The target is the KilA-N domain-containing protein from Sedimenticola selenatireducens.

Target sequence: MAGVEITTDADGRFNLNALHKASGEGMGKRPQYWLNRQQTEELIAEIKSRDSGLYPISIQQGRSGGTFAVEQLAVAYANWISPRFYLQVIDVFLAYRKGELQPITKVSAQVPT

Starting minibinder: MSKKTLKKLSKLMIELMEEAVAEGKLTEDDFDYLKEAAEAAVKAGSKRAMKEAIDEMFDNYIPSLSDSAEELVDFFENN

Co-folded model of the target and the binder:
């Protein structure tokens, strides 16, 4: 990822469009194609069934807009994009969860090898 | 990418945005902003600039799928 910052909305959901940009993948990997998959719809429904007050996906328009998702969905989206990108995203999220003070600010799609 | 191909991409993008305006899903101000970005990319002959304009449209303004959106994506990916 060439310095693309992964932002959250007011409820802490992650911007999937930023993840897509960080991945370097083409337009066929945009979040809307992933969201239209039956497997994704089933995952969202399962998350909602466990917490009916939770909105795991938020689609917002305009300059501050985008497709925002809870961490479970952001990880699933990264996995759909590619195994390589999934591992990069997981490494960042694990570092974040280990109590490092900085929020997730950058995810790199560039892998040295 | 040829300017001919870029002009086709711009046309497809504008057609999609015209549909969105007619459906109330895109404001005329945002339409003008995105159209200017697409036309600038054609003038520059820049595939990167065109991709950035199309990405911004989909990411921030028209995230839903449609037949018009699929036509645009298919053309971009195959050219």
């Amino acid at each position: 990822m060439a310095g693309v910052e992964i932002t959250t909305d007011a409820d802490g959901r992650f911007n999937l469009n930023a993840l897509h940009k960080a991945s370097g993948e083409g337009m066929g990997k945009r979040p809307q194609y992933w969201l239209n998959r039956q497997q994704t719809e089933e995952l969202i429904a399962e998350i909602k069934s466990r917490d009916s007050g939770l909105y795991p996906i938020s689609i917002q328009q305009g300059r501050s807009g985008g497709t925002f998702a809870v961490e479970q969905l952001a990880v699933a989206y990264a996995n759909w994009i590619s195994p390589r990108f999934y591992l990069q995203v997981i490494d960042v999220f694990l570092a974040y969860r280990k109590g490092e003070l900085q929020p997730i600010t950058k995810v790199s799609a560039q892998v040295p090898t | 990418m040829s300017k001919k191909t870029l002009k086709k991409l711009s046309k497809l993008m504008i057609e999609l945005m015209e549909e969105a305006v007619a459906e109330g899903k895109l404001t005329e101000d945002d339409f003008d902003y995105l159209k200017e970005a697409a036309e600038a990319a054609v003038k520059a002959g820049s595939k990167r600039a065109m991709k950035e304009a199309i990405d911004e449209m989909f990411d921030n303004y028209i995230p839903s799928l449609s037949d018009s959106a699929e036509e645009l994506v298919d053309f971009f990916e195959n050219n």

Binding was never measured; all structures and outcomes here are computed predictions.

## Variant 1: I62Q/F76Q

The binder's loop residue Ile62 grazed target Gln32, and Phe76 in helix 4 rested on target Met27. Carrying I62Q/F76Q, the binder was predicted to be much weaker than the starting design, which was kept. No reliable pose emerged, perhaps because polar glutamine covers methionine poorly.

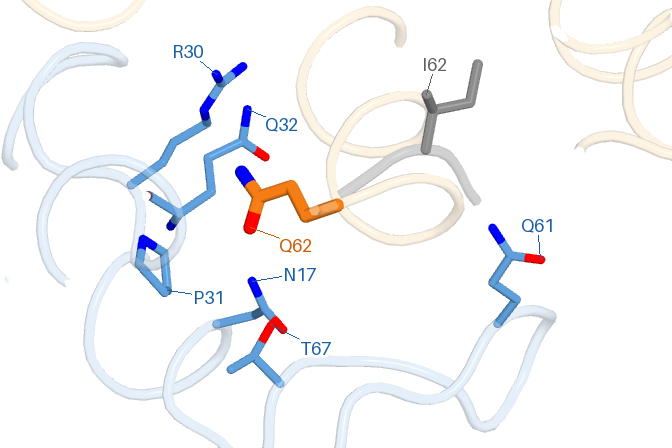
I62Q overlaid on the earlier pose near target Gln32 and Gln61, with the old side chain gray, the new one orange and target residues blue. The close-ups each come from a single predicted structure, whose polar contacts are dashed; the text counts only contacts that most of the models share.

## Variant 2: P63H/F76Y

Loop residue Pro63 lay against target Ile59 and hydrogen-bonded through its backbone to target Gln32, while Phe76 touched Met27. With P63H/F76Y, modelled binding was tighter, making this the best design so far. Histidine kept the Ile59 contact without the Gln32 bond, tyrosine stayed on Met27, and binder Asn60 gained contact with target Gly65. Either ring may have suited its nonpolar partner better.

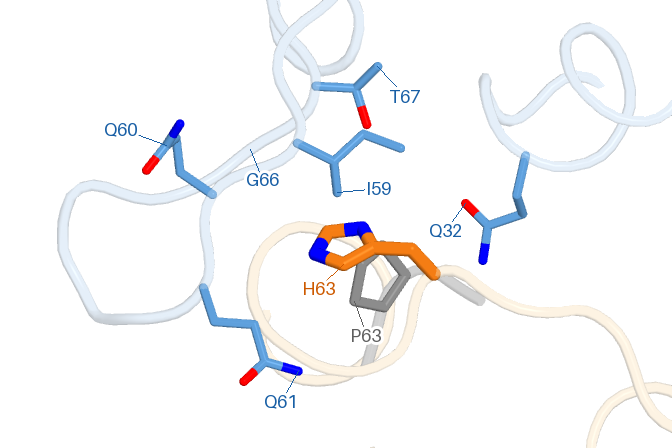
P63H near target Gln32, Ile59 and Gln60.

## Variant 3: F58H/N60Q

In helix 3, Phe58 packed against target Met27 and Arg30. Asn60 touched target Gly65 and hydrogen-bonded to Gly62, including backbone to backbone. Predicted binding by F58H/N60Q fell far behind the best design so far, and the pair was dropped. The pose became uncertain; histidine may have been too polar to replace the phenyl ring.

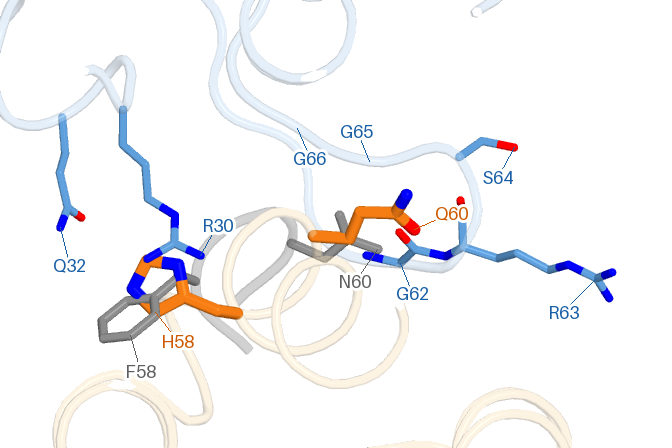
N60Q and F58H near target Arg30, Gly62 and Gly65.

## Variant 4: H63P/E70D

His63 lay on target Ile59, and Glu70 in helix 4 packed against and hydrogen-bonded to target Tyr33. The H63P/E70D variant lost predicted affinity and was discarded. Proline only brushed Gln32, and the shorter aspartate made no lasting contact. Either loss could have been responsible.

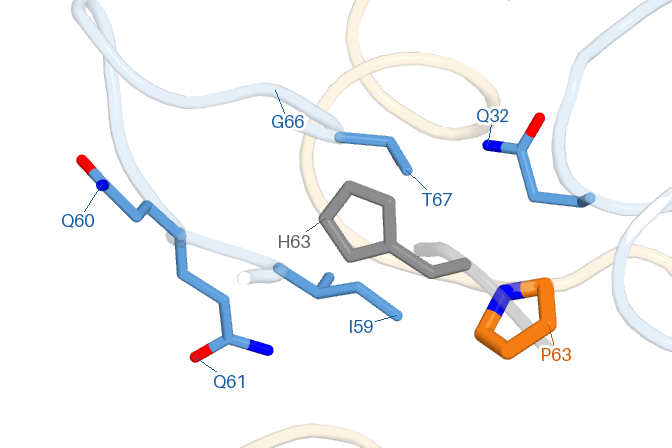
H63P near target Gln32 and Ile59.

## Variant 5: F58D/Y61T

Phe58 covered Met27 and Arg30. Tyr61, also in helix 3, lay on target Gly62, with hydrogen bonds from its backbone to target Gln61 and from its side chain to the backbone of target Arg63. With F58D/Y61T, the binder was probably far weaker, so neither change was kept. It could not be placed reliably, plausibly because two broad rings had gone.

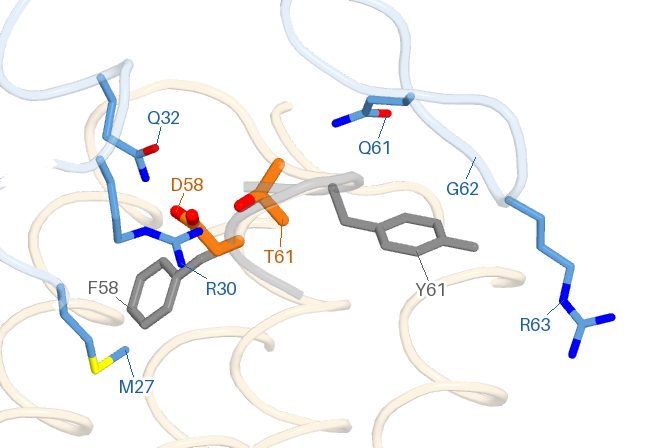
F58D and Y61T overlaid on the earlier pose near target Met27, Arg30 and Gly62.

## Variant 6: K25G/E56P

The backbone of loop residue Lys25 hydrogen-bonded to target Gln61, and Glu56 in helix 3 just reached Arg63. The model had K25G/E56P binding much more loosely, and it was set aside. No dependable pose remained. Proline may have distorted the main binding helix, or glycine loosened the loop.

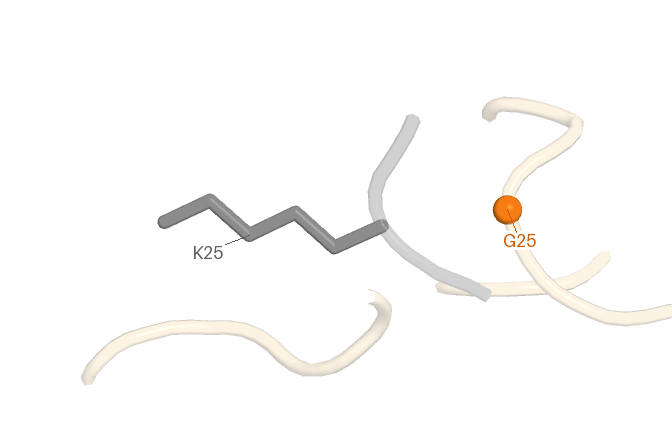
K25G, with no target residue close enough to be drawn.

## Variant 7: Y33L/D55N

The binder's own Tyr33, in helix 2, packed against and hydrogen-bonded to target Arg63, while Asp55 in helix 3 skimmed Met27 and Arg30. Computed binding by Y33L/D55N trailed the best design so far by a wide margin, and it went no further. Its placement was unresolved. Removing a ring and a negative charge, each beside an arginine, may have mattered.

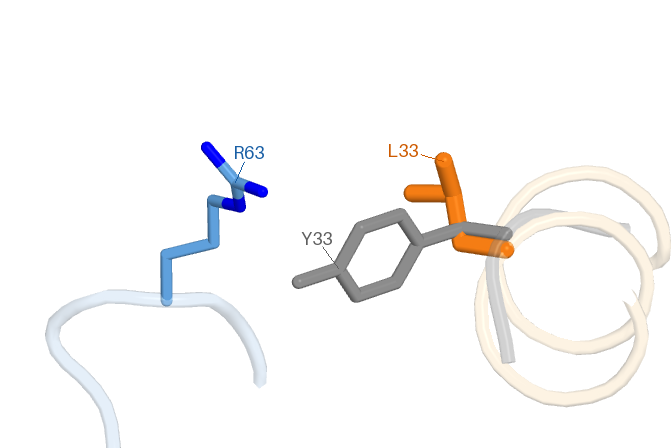
Y33L overlaid on the earlier pose beside target Arg63.

## Variant 8: N60H/Y61S

Asn60 and Tyr61 together held the target loop from Gln61 to Gly65. The N60H/Y61S variant gave up predicted affinity and was not retained. The model found no convincing pose, possibly because serine was too small to cover Gly62.

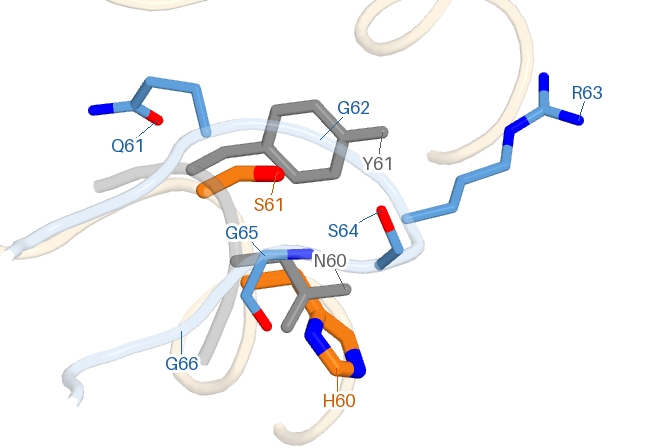
N60H and Y61S near target Gln61, Gly62 and Arg63.

## Variant 9: D59A/Y61L

Asp59 in helix 3 packed against and hydrogen-bonded to target Asn17 and formed a salt bridge with Arg30; Tyr61 sat on Gly62. Carrying D59A/Y61L, the binder was expected to be far weaker, and both changes were dropped. Docking became uncertain. Alanine could supply neither polar interaction, and leucine lacked tyrosine's flat face and hydroxyl.

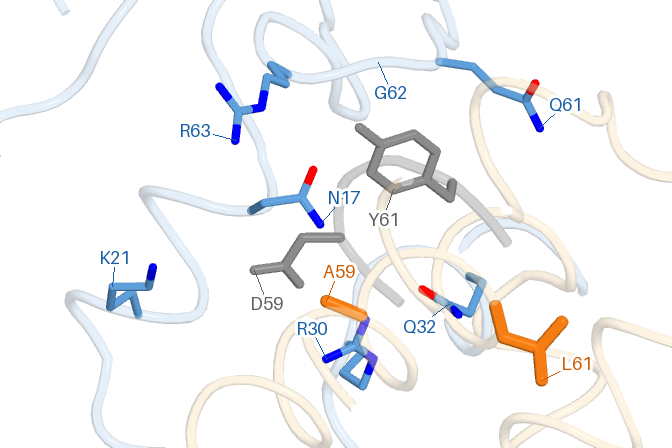
D59A and Y61L overlaid on the earlier pose near target Asn17, Arg30 and Gly62.

## Variant 10: N60K/V73I

Asn60 bonded to Gly62 and touched Gly65, while Val73 in helix 4 met Met27. With N60K/V73I, predicted binding tightened, giving a new best design so far. Lysine preserved the backbone pairing with Gly62 and the Gly65 contact, and added packing on Arg63 and a hydrogen bond to its backbone. Tyr61 also gained packing on Arg63, and Ile73 stayed on Met27. Lysine's reach or isoleucine's extra bulk could explain the gain.

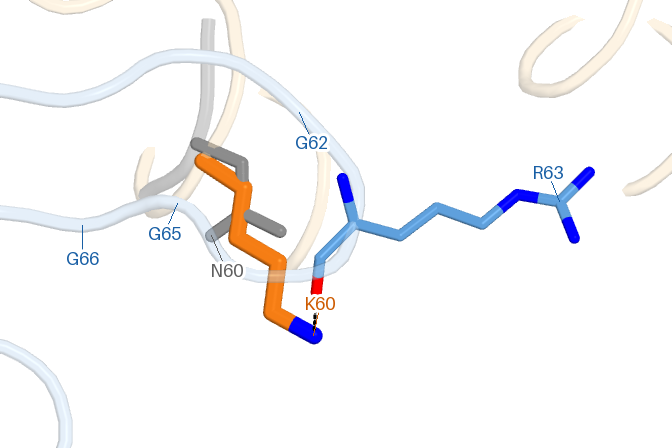
N60K near target Gly62, Arg63 and Gly65.

## Variant 11: K25Y/Y61F

Lys25 and Tyr61 both bonded through their backbones to target Gln61; Tyr61 also lay on Gly62 and Arg63, bonding to the latter's backbone. Modelled binding by K25Y/Y61F fell far short of the best design so far, which stood. No trustworthy pose appeared. The missing hydroxyl at 61 or the new bulk at 25 may have been responsible.

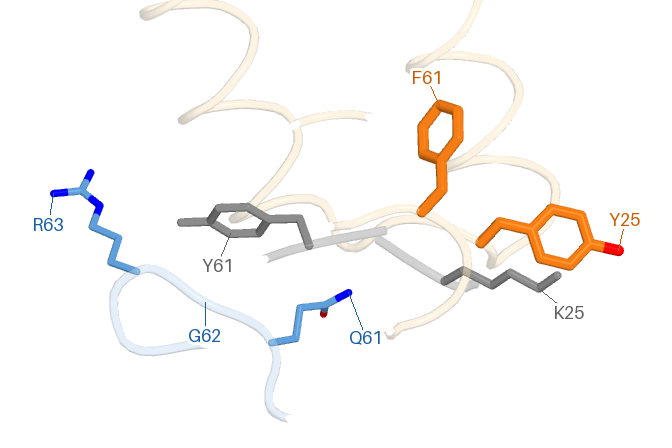
Y61F and K25Y overlaid on the earlier pose near target Gln61, Gly62 and Arg63.

## Variant 12: F58Y/D59S

Phe58 packed on Met27 and Arg30, its backbone bonding to Gln32, and Asp59 touched Asn17. The F58Y/D59S variant suffered a large loss of predicted affinity and was discarded. The pose was again unsettled. An added hydroxyl may not have fitted at 58, or the lost charge near Arg30 may have counted.

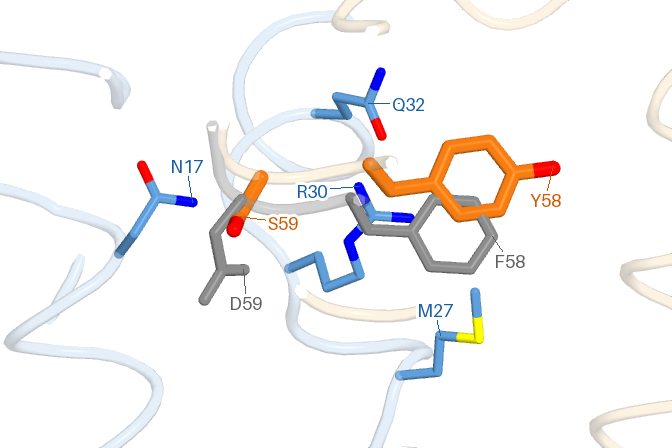
F58Y and D59S near target Asn17, Met27 and Arg30.

## Variant 13: S64G/E70I

Neither loop residue Ser64 nor, by this stage, Glu70 had a steady target contact. Carrying S64G/E70I, the binder was probably stronger, and it became the best design so far. Gly64 grazed Gln32 and Ile70 grazed target Tyr33. Binder Ile54 gained packing on Met27, and Ile73 on target Tyr33. Meanwhile Phe58 left Met27, binder Tyr33 stopped packing on Arg63, and Tyr61 lost its Arg63 bond. A more flexible loop or a less polar helix 4 may have let the binder settle differently.

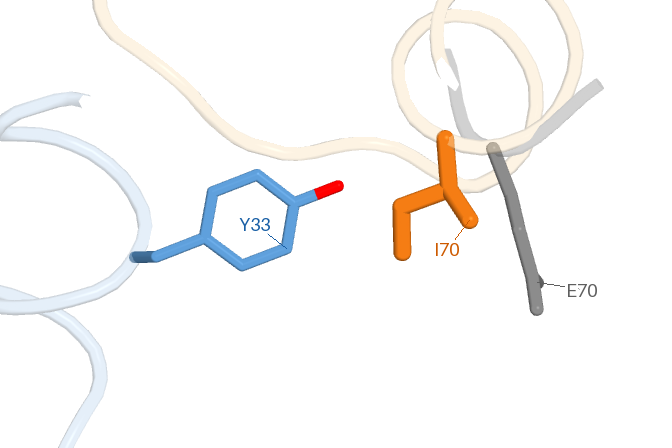
E70I beside target Tyr33, with the old binder overlaid on the new pose.

## Variant 14: K60M/Y61F

Lys60 bonded to the backbones of Gly62 and Arg63 and touched Gly65; Tyr61 bonded to Gln61 and covered Gly62. Predicted binding with K60M/Y61F was much looser, and the pair was dropped. Methionine kept the Gly62 backbone pairing and packed on Gly62 and Arg63, but lost the Arg63 bond. Phenylalanine made no stable contact. Binder Asp30 and Tyr33 engaged Arg63, yet Lys25, Phe58 and His63 each lost a hydrogen bond. The two lost polar groups may have helped align the interface.

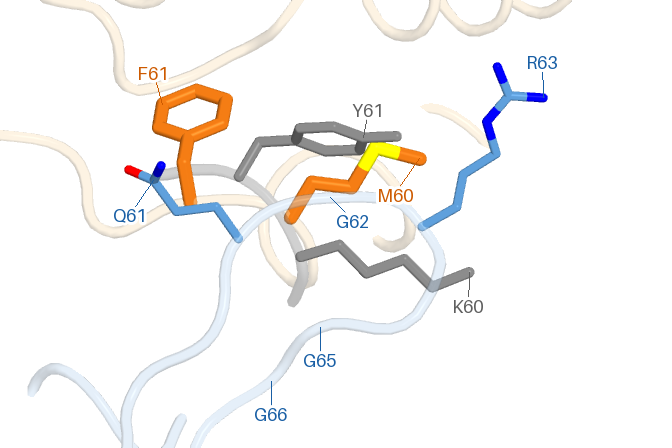
K60M and Y61F near target Gln61, Gly62 and Arg63.

## Variant 15: A40G/K51H

Ala40 in helix 2 and Lys51 in helix 3 made no steady target contact. Computed binding by A40G/K51H trailed the best design so far, so it was not kept. Neither replacement engaged the target. Ile54 left Met27, while the three contacts lost in variant 13 returned. The contacts offered no clear explanation, though glycine may have destabilized its helix.

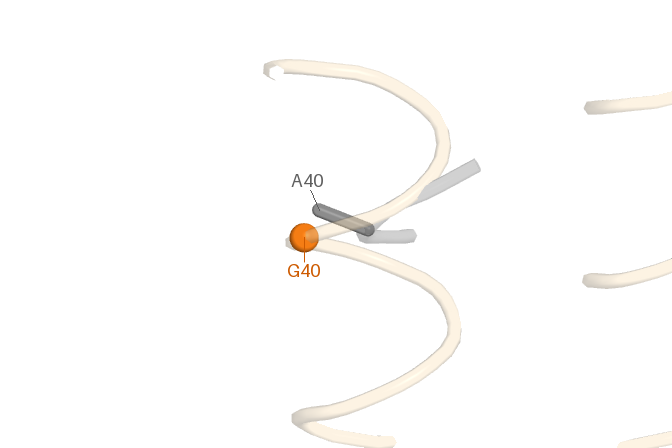
A40G, with no target residue close enough to be drawn.

## Variant 16: K25R/H63N

Lys25 bonded to Gln61, and His63 packed on target Ile59 and Gly66 and bonded to the backbone of target Gln60. The K25R/H63N variant lost much of its predicted affinity and was set aside. Arginine kept the Gln61 bond. Asparagine retained Ile59 and gained a backbone bond to Gln32, but lost Gly66 and Gln60, suggesting that histidine's ring fitted better. Phe58 replaced Ile54 on Met27, and Tyr61 regained its Arg63 bond.

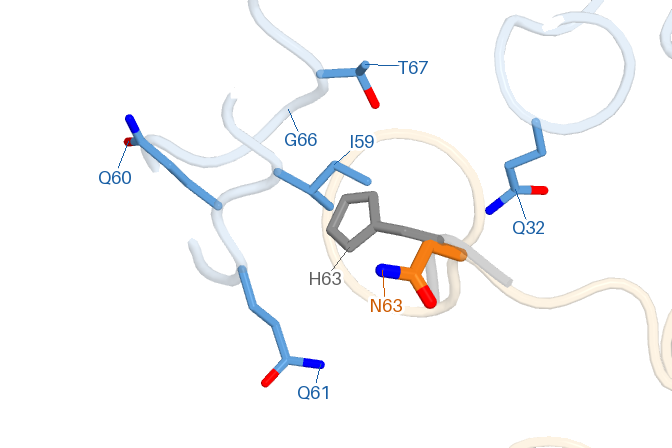
H63N near target Ile59, Gln60 and Gly66.

## What the predictions favor

Variant 13 was the best overall, carrying N60K/P63H/S64G/E70I/V73I/F76Y. It had a confidently modelled interface and was predicted to bind far better than the start.

Final sequence: MSKKTLKKLSKLMIELMEEAVAEGKLTEDDFDYLKEAAEAAVKAGSKRAMKEAIDEMFDKYIHGLSDSAIELIDFYENN

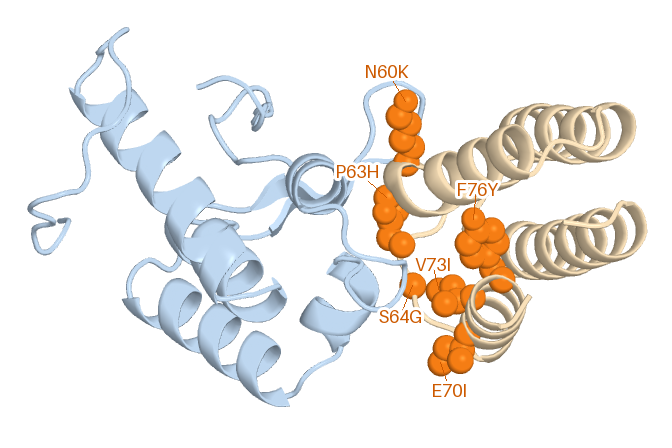
The final complex, with the target pale blue, the binder pale orange and changed side chains as orange spheres.

Changes always came in pairs, so individual preferences remain inferences. The predictions favor nonpolar or aromatic cover for target Met27 (binder Ile54, Ile73 and Tyr76) and target Tyr33 (binder Leu65 and Ile73). Around target Arg30, they favor a phenyl ring at binder position 58 and acids at 55 and 59, with Asp59 also touching Asn17.

Along the target's Gln61–Gly65 loop, they favor lysine at 60 and tyrosine at 61, supported by backbone hydrogen bonds from binder residues 25, 60 and 61. Histidine at 63 suits target Ile59, Gln60 and Gly66, while the backbones of 58 and 62 hold Gln32.

The predictions argue against replacing Phe58, Asp59 or Tyr61, since every variant that did so fared worse, even with a similar ring. They also suggest avoiding glutamine against Met27, and proline or glycine within the helices.